# Recognition of an HxlR-family regulator by a nanobody

The site on this HxlR-family DNA-binding transcriptional regulator posed a mixed chemical problem. Its largely helical surface set nonpolar groups, which favor burial, beside acidic ones, which are costly to take out of water without a polar partner.

Target sequence: MSGNNGPPADHEPRGRTTSEDIRARRESLSEDDRAAVEETVAELLDVLGKTHAMAVLSEFAVAEEPLRFSDLQSTLDVPPNTLSTRLSELTEAGLLVRESHDEVPPRVVYEPTEKAEGLFPAFGYLHEWAIEQATDR

Starting nanobody: EVQLVESGGGLVQPGGSLTLSCAASGFRISYLVLAWYRQAPGKKRELVAGVSPIGRTSYMDSVKGRFTISRDNAKNSVYLQMNSLRAEDTAVYYCAASPPFSPTSTYWGQGTLVTVSS

The two are predicted to dock like this:
Amino acid sequence: MSGNNGPPADHEPRGRTTSEDIRARRESLSEDDRAAVEETVAELLDVLGKTHAMAVLSEFAVAEEPLRFSDLQSTLDVPPNTLSTRLSELTEAGLLVRESHDEVPPRVVYEPTEKAEGLFPAFGYLHEWAIEQATDR
Amino acid sequence: EVQLVESGGGLVQPGGSLTLSCAASGFRISYLVLAWYRQAPGKKRELVAGVSPIGRTSYMDSVKGRFTISRDNAKNSVYLQMNSLRAEDTAVYYCAASPPFSPTSTYWGQGTLVTVSS
């Protein structure tokens, strides 16, 4: 196929934009797959929409090592029963892994899964968007 | 141990340049808003420059065109290039990092002194 042989205008990226990449993936999905994707997002929002859930998960975005319950308590002003429930829910959702090490006393830690790590850039975008909404009214 | 450590301050002539550096340890900066603040004696701390997780920058009016903030997520560091320095830029400069969604959560460095003196 004969292409445009003229000089390009300014420098243009040759790749597709992020939104075009997402659209192309969406257009290749079956209707059943599209419904499953929508349900996956809805289930995520149900988990993350609970009080303090985003704050708890966001601590793992900045952590360099696994965190204990007490580490999260020292950073977050979250009631202990609520923190315990959120950690359990995030673990059940596949966003955290809870590990108990055989020590005396047992050492229990949490760390993010690859599923959660894939979400952390979205937290940055959401935070930047929220700053713009709160300061640009 | 969670720390932000600034370096690069010092005494410089008007019109001179300095590069401030800030290294984070004990936490990852990749998804944080990063900023430089300054505080002159007897004045309130003021925001000088900020950079978002996706690289958008902002500057106070008096430093636009003279200062450049940048981040290096791989080195867990943020920088402030200061050019065309003026006497009114004399202050203690602080690095700050703000996690999303945490109400307690701006991390501050101890500060580095910049003195611009003829």

All structures and outcomes here were predicted by computation, and none was checked in the laboratory. Residues are numbered sequentially along each chain, not by an antibody scheme. Each variant was made from, and compared with, the incumbent, the best design up to that point.

## 1. Positions 33, 100 and 101

With tyrosine in place of Val33, leucine in place of Pro100 and asparagine in place of Phe101, predicted binding was weaker. Neither the starting nanobody nor this variant could be placed reliably on the target, so no contacts explained the difference.

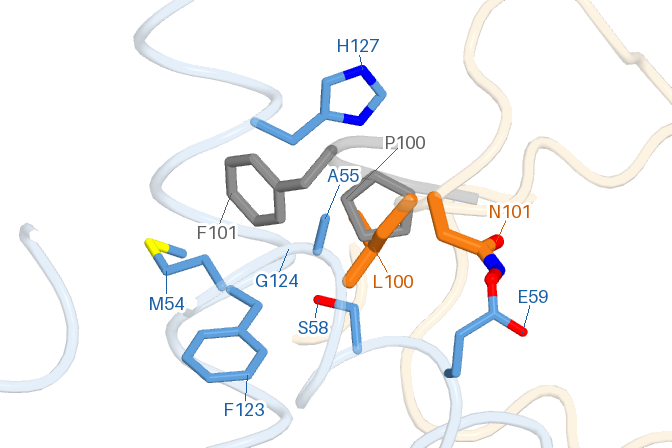
Leucine for Pro100 and asparagine for Phe101 near target Met54, Phe123 and His127, with old side chains gray, new ones orange and target residues blue. Each close-up shows one of several predicted models, with close polar atoms joined by dashes; a bond that most other predictions lack is treated as absent in the text.

## 2. Positions 27, 56 and 101

Aspartate in place of Phe27, glutamine in place of Arg56 and leucine in place of Phe101 came out behind in the prediction. These substitutions, one in each binding loop, left the binding geometry uncertain, and the starting design stayed.

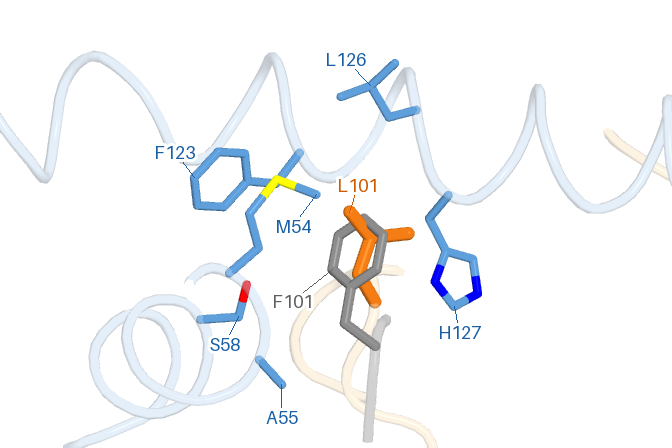
Leucine for Phe101 near target Met54, Phe123, Leu126 and His127.

## 3. Positions 32 and 54

Glycine in place of Leu32 and tyrosine in place of Ile54 made predicted binding far stronger, giving a new incumbent with a defined interface. In CDR2, Tyr54 lay against target Tyr125 and Glu128 and hydrogen-bonded to the backbone of target Pro121. In CDR1, Gly32 only grazed target Val62. Removing the leucine may have let that loop settle, but neither substitution was tested alone.

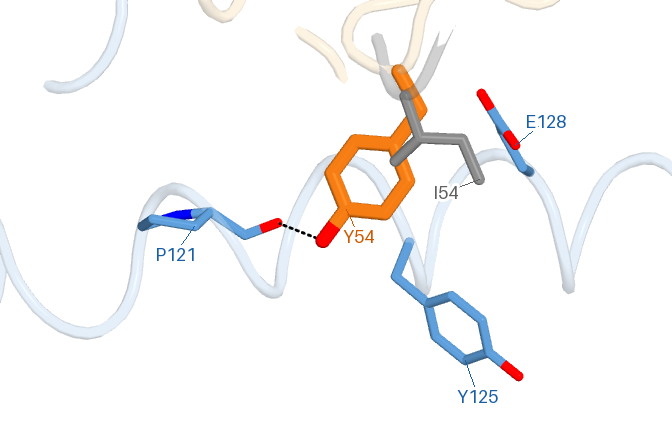
Tyrosine for Ile54 beside target Pro121, Tyr125 and Glu128.

## 4. Positions 27, 54 and 101

A variant with serine in place of Phe27, asparagine in place of Tyr54 and proline in place of Phe101 was predicted to bind far worse and had no reliable placement. In the incumbent, Phe27 covered target Val62, while Phe101 in CDR3 nestled among target Met54, Phe123, Leu126 and His127. Losing three aromatic rings probably removed too much nonpolar contact.

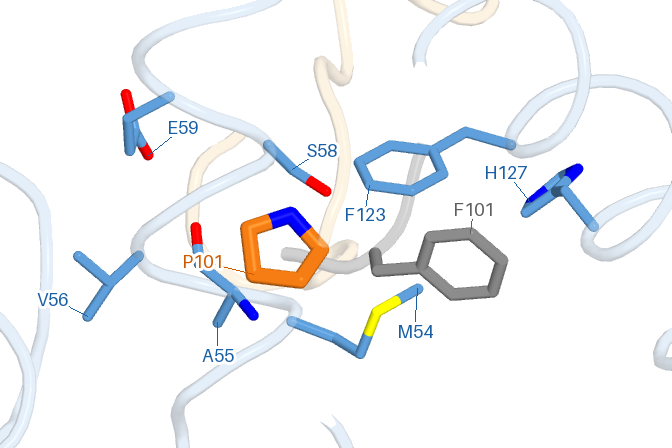
Proline for Phe101, overlaid on the incumbent's pose, near target Met54, Ser58 and Phe123.

## 5. Positions 31 and 33

With threonine in place of Tyr31 and proline in place of Val33, the modelled interface deteriorated sharply, leaving no dependable arrangement. Tyr31 had rested on target Ala61, Phe120 and Pro121, and Val33 on target His127. Threonine may have been too short, or proline may have distorted CDR1.

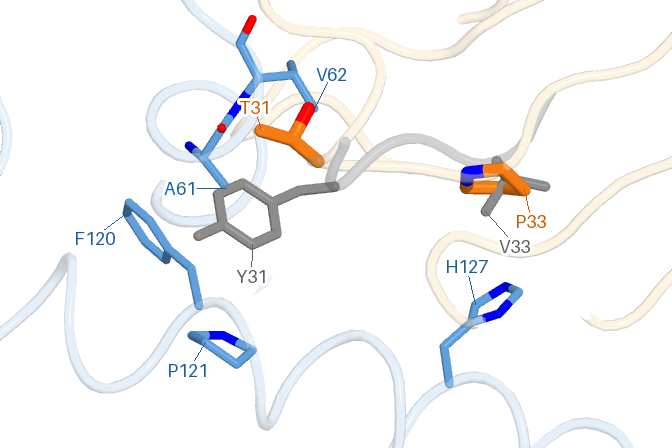
Threonine for Tyr31 and proline for Val33, overlaid on the incumbent's pose, near target Ala61, Phe120 and His127.

## 6. Positions 26, 28 and 52

Aspartate in place of Gly26, methionine in place of Arg28 and tyrosine in place of Ser52 came out far behind in the prediction, without a trustworthy pose. Arg28 in CDR1 had formed a salt bridge with target Glu117 and hydrogen bonds to the target backbone at Phe60, Ala61 and Ala63, which methionine's side chain could not reproduce. The Gly26 backbone had bonded to target Glu64, and Ser52 to target Glu128, so any of the three could have mattered.

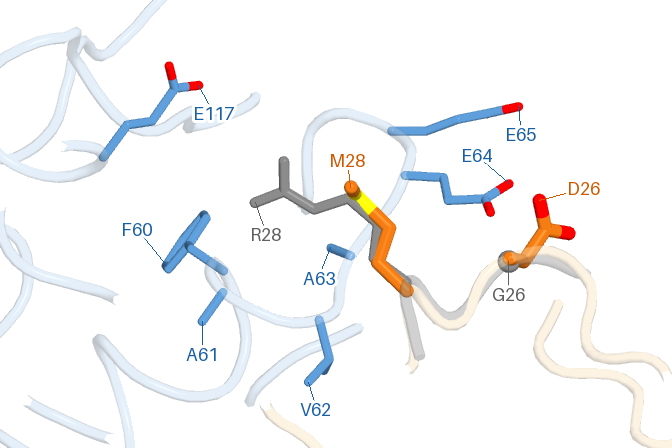
Methionine for Arg28 and aspartate for Gly26 near target Ala61, Glu64 and Glu117.

## 7. Positions 27 and 101

Tyrosine in place of Phe27 and leucine in place of Phe101 left predicted binding essentially unchanged, and the incumbent stayed. Both side chains kept their predecessors' packing partners, while binder residues 100 and 101 traded backbone hydrogen bonds to target Ser58 and His127. Position 101 apparently accepted nonpolar bulk without a ring.

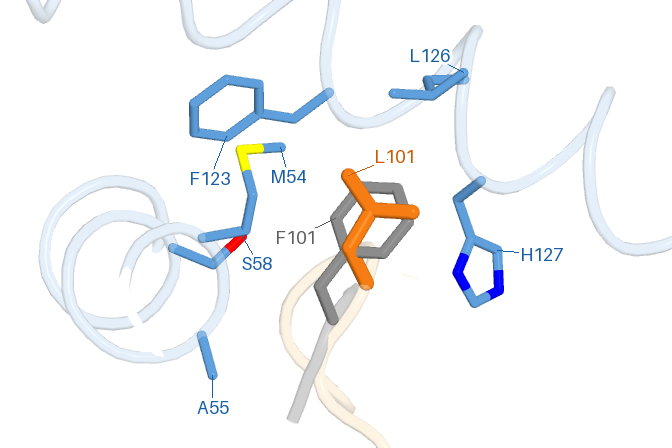
Leucine for Phe101 among target Met54, Phe123, Leu126 and His127.

## 8. Positions 28 and 101

With isoleucine in place of Arg28 and histidine in place of Phe101, predicted binding was far weaker, and the nanobody's position became uncertain. Isoleucine could not pair with target Glu117, and the more polar histidine may have suited target Met54, Phe123 and Leu126 poorly.

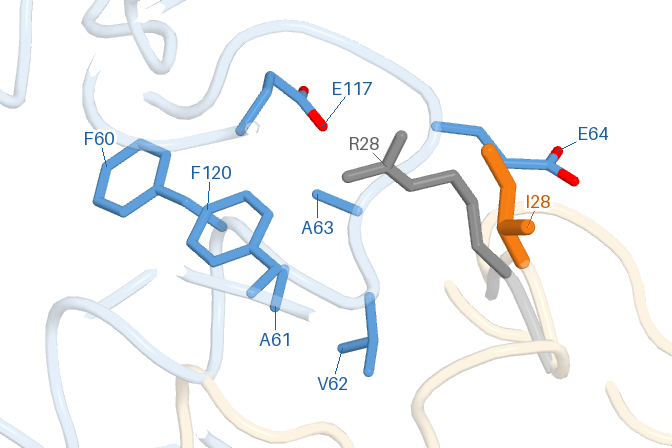
Isoleucine for Arg28, overlaid on the incumbent's pose, near target Val62, Glu64 and Glu117.

## 9. Positions 102 and 107

Arginine in place of Ser102 and phenylalanine in place of Tyr107 weakened predicted binding. Both original CDR3 residues had hydrogen-bonded to target Glu59. Phe107 still touched target Thr75 but lacked the hydroxyl, and Arg102 found no lasting partner despite the nearby acid. The lost bonds were a plausible cause.

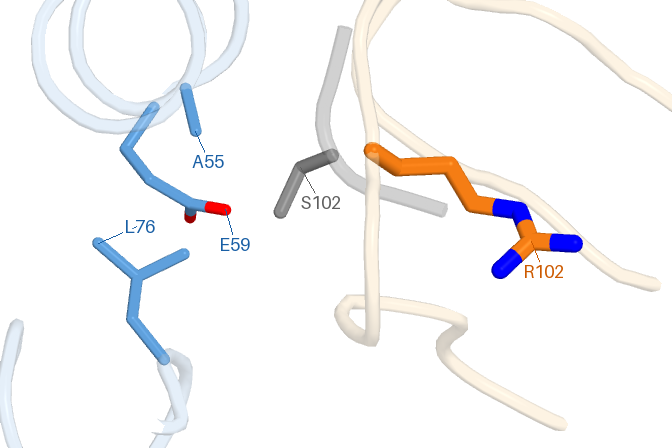
Arginine for Ser102 near target Ala55, Glu59 and Leu76.

## 10. Positions 52 and 102

Given tyrosine in place of Ser52 and aspartate in place of Ser102, the nanobody was predicted to bind far worse. As in variant 6, which also carried Tyr52, no reliable pose emerged. Both serines had bonded to target glutamates: tyrosine may have crowded Glu128, and aspartate may have repelled Glu59.

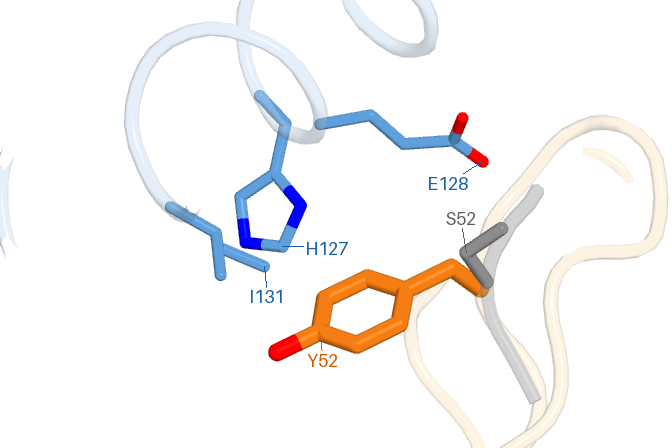
Tyrosine for Ser52, overlaid on the incumbent's pose, near target His127, Glu128 and Ile131.

## 11. Positions 28 and 101

With tyrosine in place of both Arg28 and Phe101, the modelled interface deteriorated. Tyr28 kept the backbone bond to target Val62 but lost arginine's salt bridge and side-chain hydrogen bonds. Tyr101 kept target Met54 but lost Phe123, Leu126 and His127, suggesting that a hydroxyl fitted this patch badly.

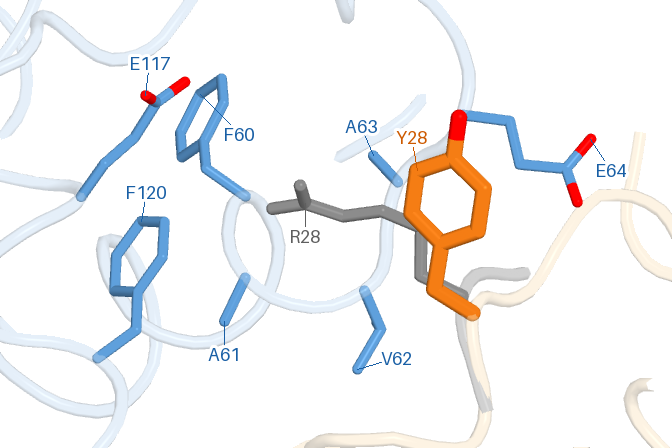
Tyrosine for Arg28 near target Val62, Ala63, Glu64 and Glu117.

## 12. Positions 28, 102 and 107

Isoleucine in place of Arg28, glutamine in place of Ser102 and asparagine in place of Tyr107 came out behind in the prediction. Gln102 reached target Ala55 and Leu76, but arginine's side-chain network and both bonds to target Glu59 disappeared, and Asn107 made no persistent contact. Because a defined pose survived with Ile28, His101 had probably contributed to the larger loss in variant 8.

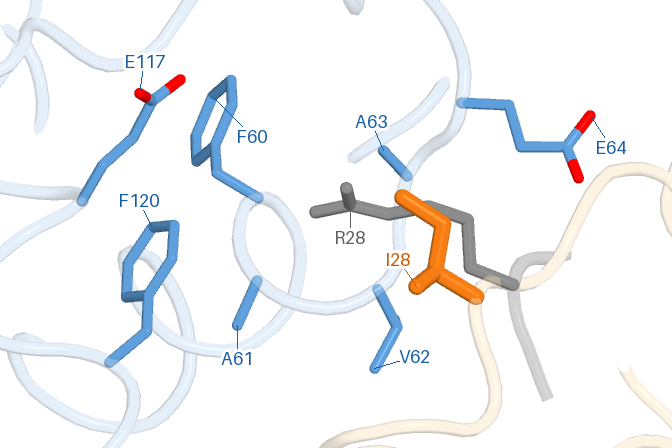
Isoleucine for Arg28 near target Val62, Ala63, Glu64 and Glu117.

## 13. Positions 54 and 99

With isoleucine in place of Tyr54 and alanine in place of Pro99, the modelled interface improved greatly, and this variant became the incumbent. Ile54 gave up tyrosine's hydrogen bond but added target Gly124 to its packing. Ala99 touched target Glu59 as well as Ser58 and Val62, and removing proline may have let CDR3 fit more closely. Since Ile54 restored the starting residue, Gly32 now seemed the likelier source of the gain in variant 3.

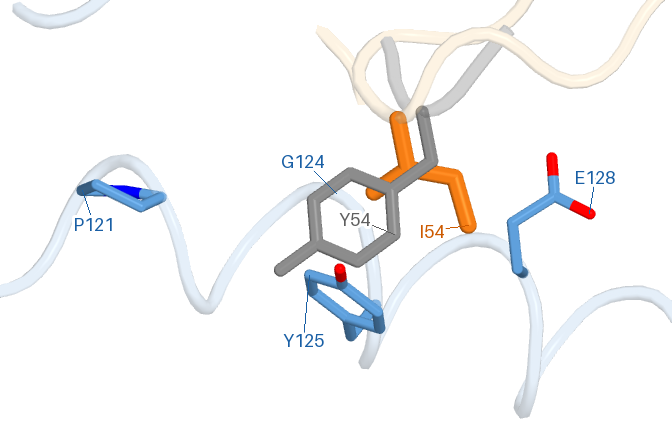
Isoleucine for Tyr54 beside target Gly124, Tyr125 and Glu128.

## 14. Positions 28 and 53

Tyrosine in place of Arg28 and histidine in place of Pro53 made predicted binding far weaker. His53 gained contact with target Pro121 and a hydrogen bond to the backbone of target Gly124, but Tyr28 again forfeited arginine's polar network. Losing proline's rigidity in CDR2 may have added to the cost.

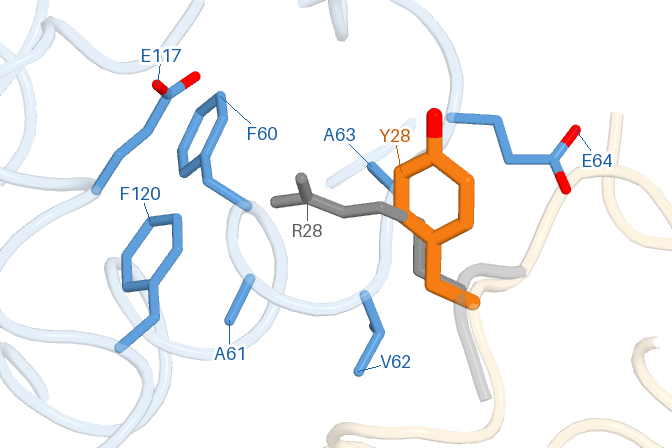
Tyrosine for Arg28 near target Phe60, Ala61, Val62 and Glu117.

## 15. Positions 33, 100 and 103

Isoleucine in place of Val33, leucine in place of Pro100 and alanine in place of Pro103 came out ahead in the prediction, and all three were carried forward. Ile33 pressed on target His127, which valine had only brushed. Leu100 lay against target Phe123 and His127, while Ala103 made no stable contact. Better nonpolar packing plausibly outweighed the loss of hydrogen bonds to target His127 and Glu59.

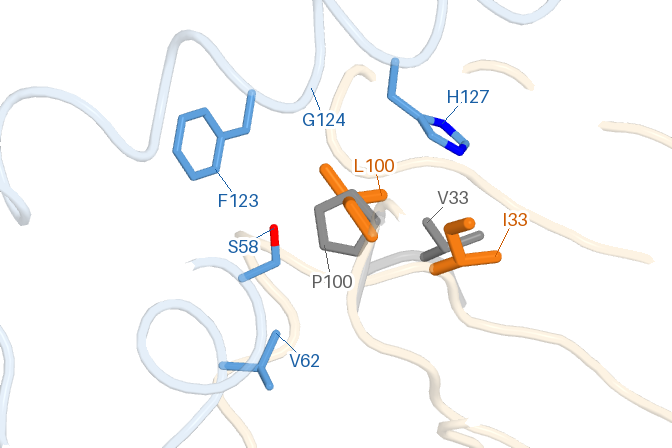
Leucine for Pro100 and isoleucine for Val33 near target Ser58, Phe123 and His127.

## 16. Positions 27 and 28

With valine in place of both Phe27 and Arg28, the nanobody was predicted to bind worse. Both valines touched target Val62, but arginine's salt bridge and side-chain hydrogen bonds were gone. New CDR3 bonds to target Thr75 and Glu59 apparently did not compensate.

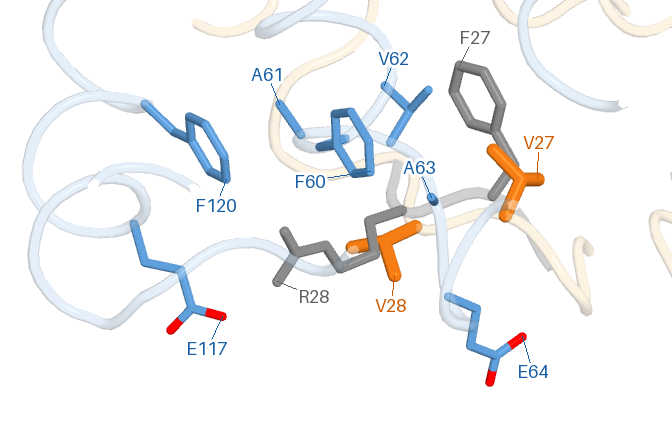
Valine for Arg28 and Phe27 near target Val62, Glu64 and Glu117.

## 17. Positions 27 and 104

Tyrosine in place of Phe27 and phenylalanine in place of Thr104 gave weaker predicted binding. Tyr27 still covered target Val62, Phe104 lost threonine's faint contacts with target Thr75, Leu76 and Asp77, and Ser52 lost its bond to target Glu128. Tyr27 had been tolerated in variant 7, which cast suspicion on Phe104, though the contacts offered no clear mechanism.

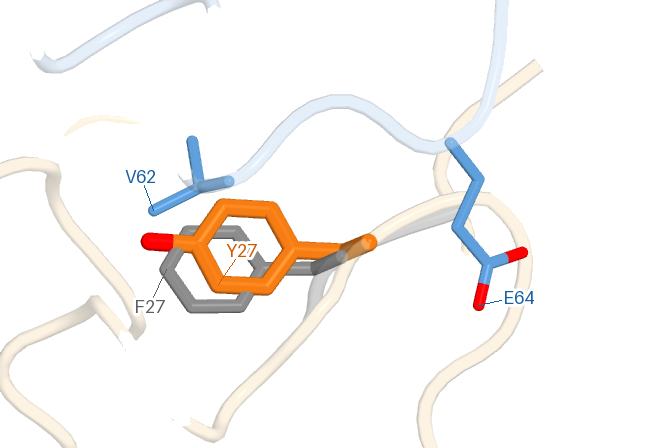
Tyrosine for Phe27 beside target Val62 and Glu64.

## The resulting design and the site's preferences

Variant 15 was the best overall and was predicted to bind far better than the start, from which it differed by Gly32, Ile33, Ala99, Leu100 and Ala103.

Final sequence: EVQLVESGGGLVQPGGSLTLSCAASGFRISYGILAWYRQAPGKKRELVAGVSPIGRTSYMDSVKGRFTISRDNAKNSVYLQMNSLRAEDTAVYYCAASALFSATSTYWGQGTLVTVSS

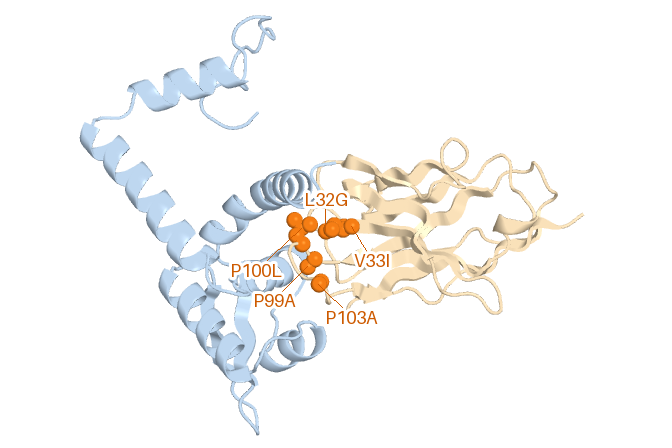
The whole final complex, with the target pale blue, the binder pale orange and side chains that differ from the start as orange spheres.

The predictions favored a nonpolar center with polar anchors around it. Phe101 (or leucine, in one variant), Leu100 and Ile33 covered the target patch of Met54, Phe123, Leu126 and His127. Aromatic Phe27 and Tyr31 lay over target Val62 and Phe120 respectively, and Pro53 and Ile54 met the target helix at Gly124. Among the anchors, Arg28 engaged target Glu117 and nearby backbone, and every variant that replaced it fell behind. Small, polar Ser52 bonded to target Glu128, and Arg56 paired with target Glu128 and Glu132.

The predictions also favored small residues at binder positions 32 and 99. They disfavored polar side chains or proline at 101, tyrosine at 52, charge at 102, and threonine at 31 together with proline at 33. Because every variant combined substitutions, each preference for a single position remained an inference.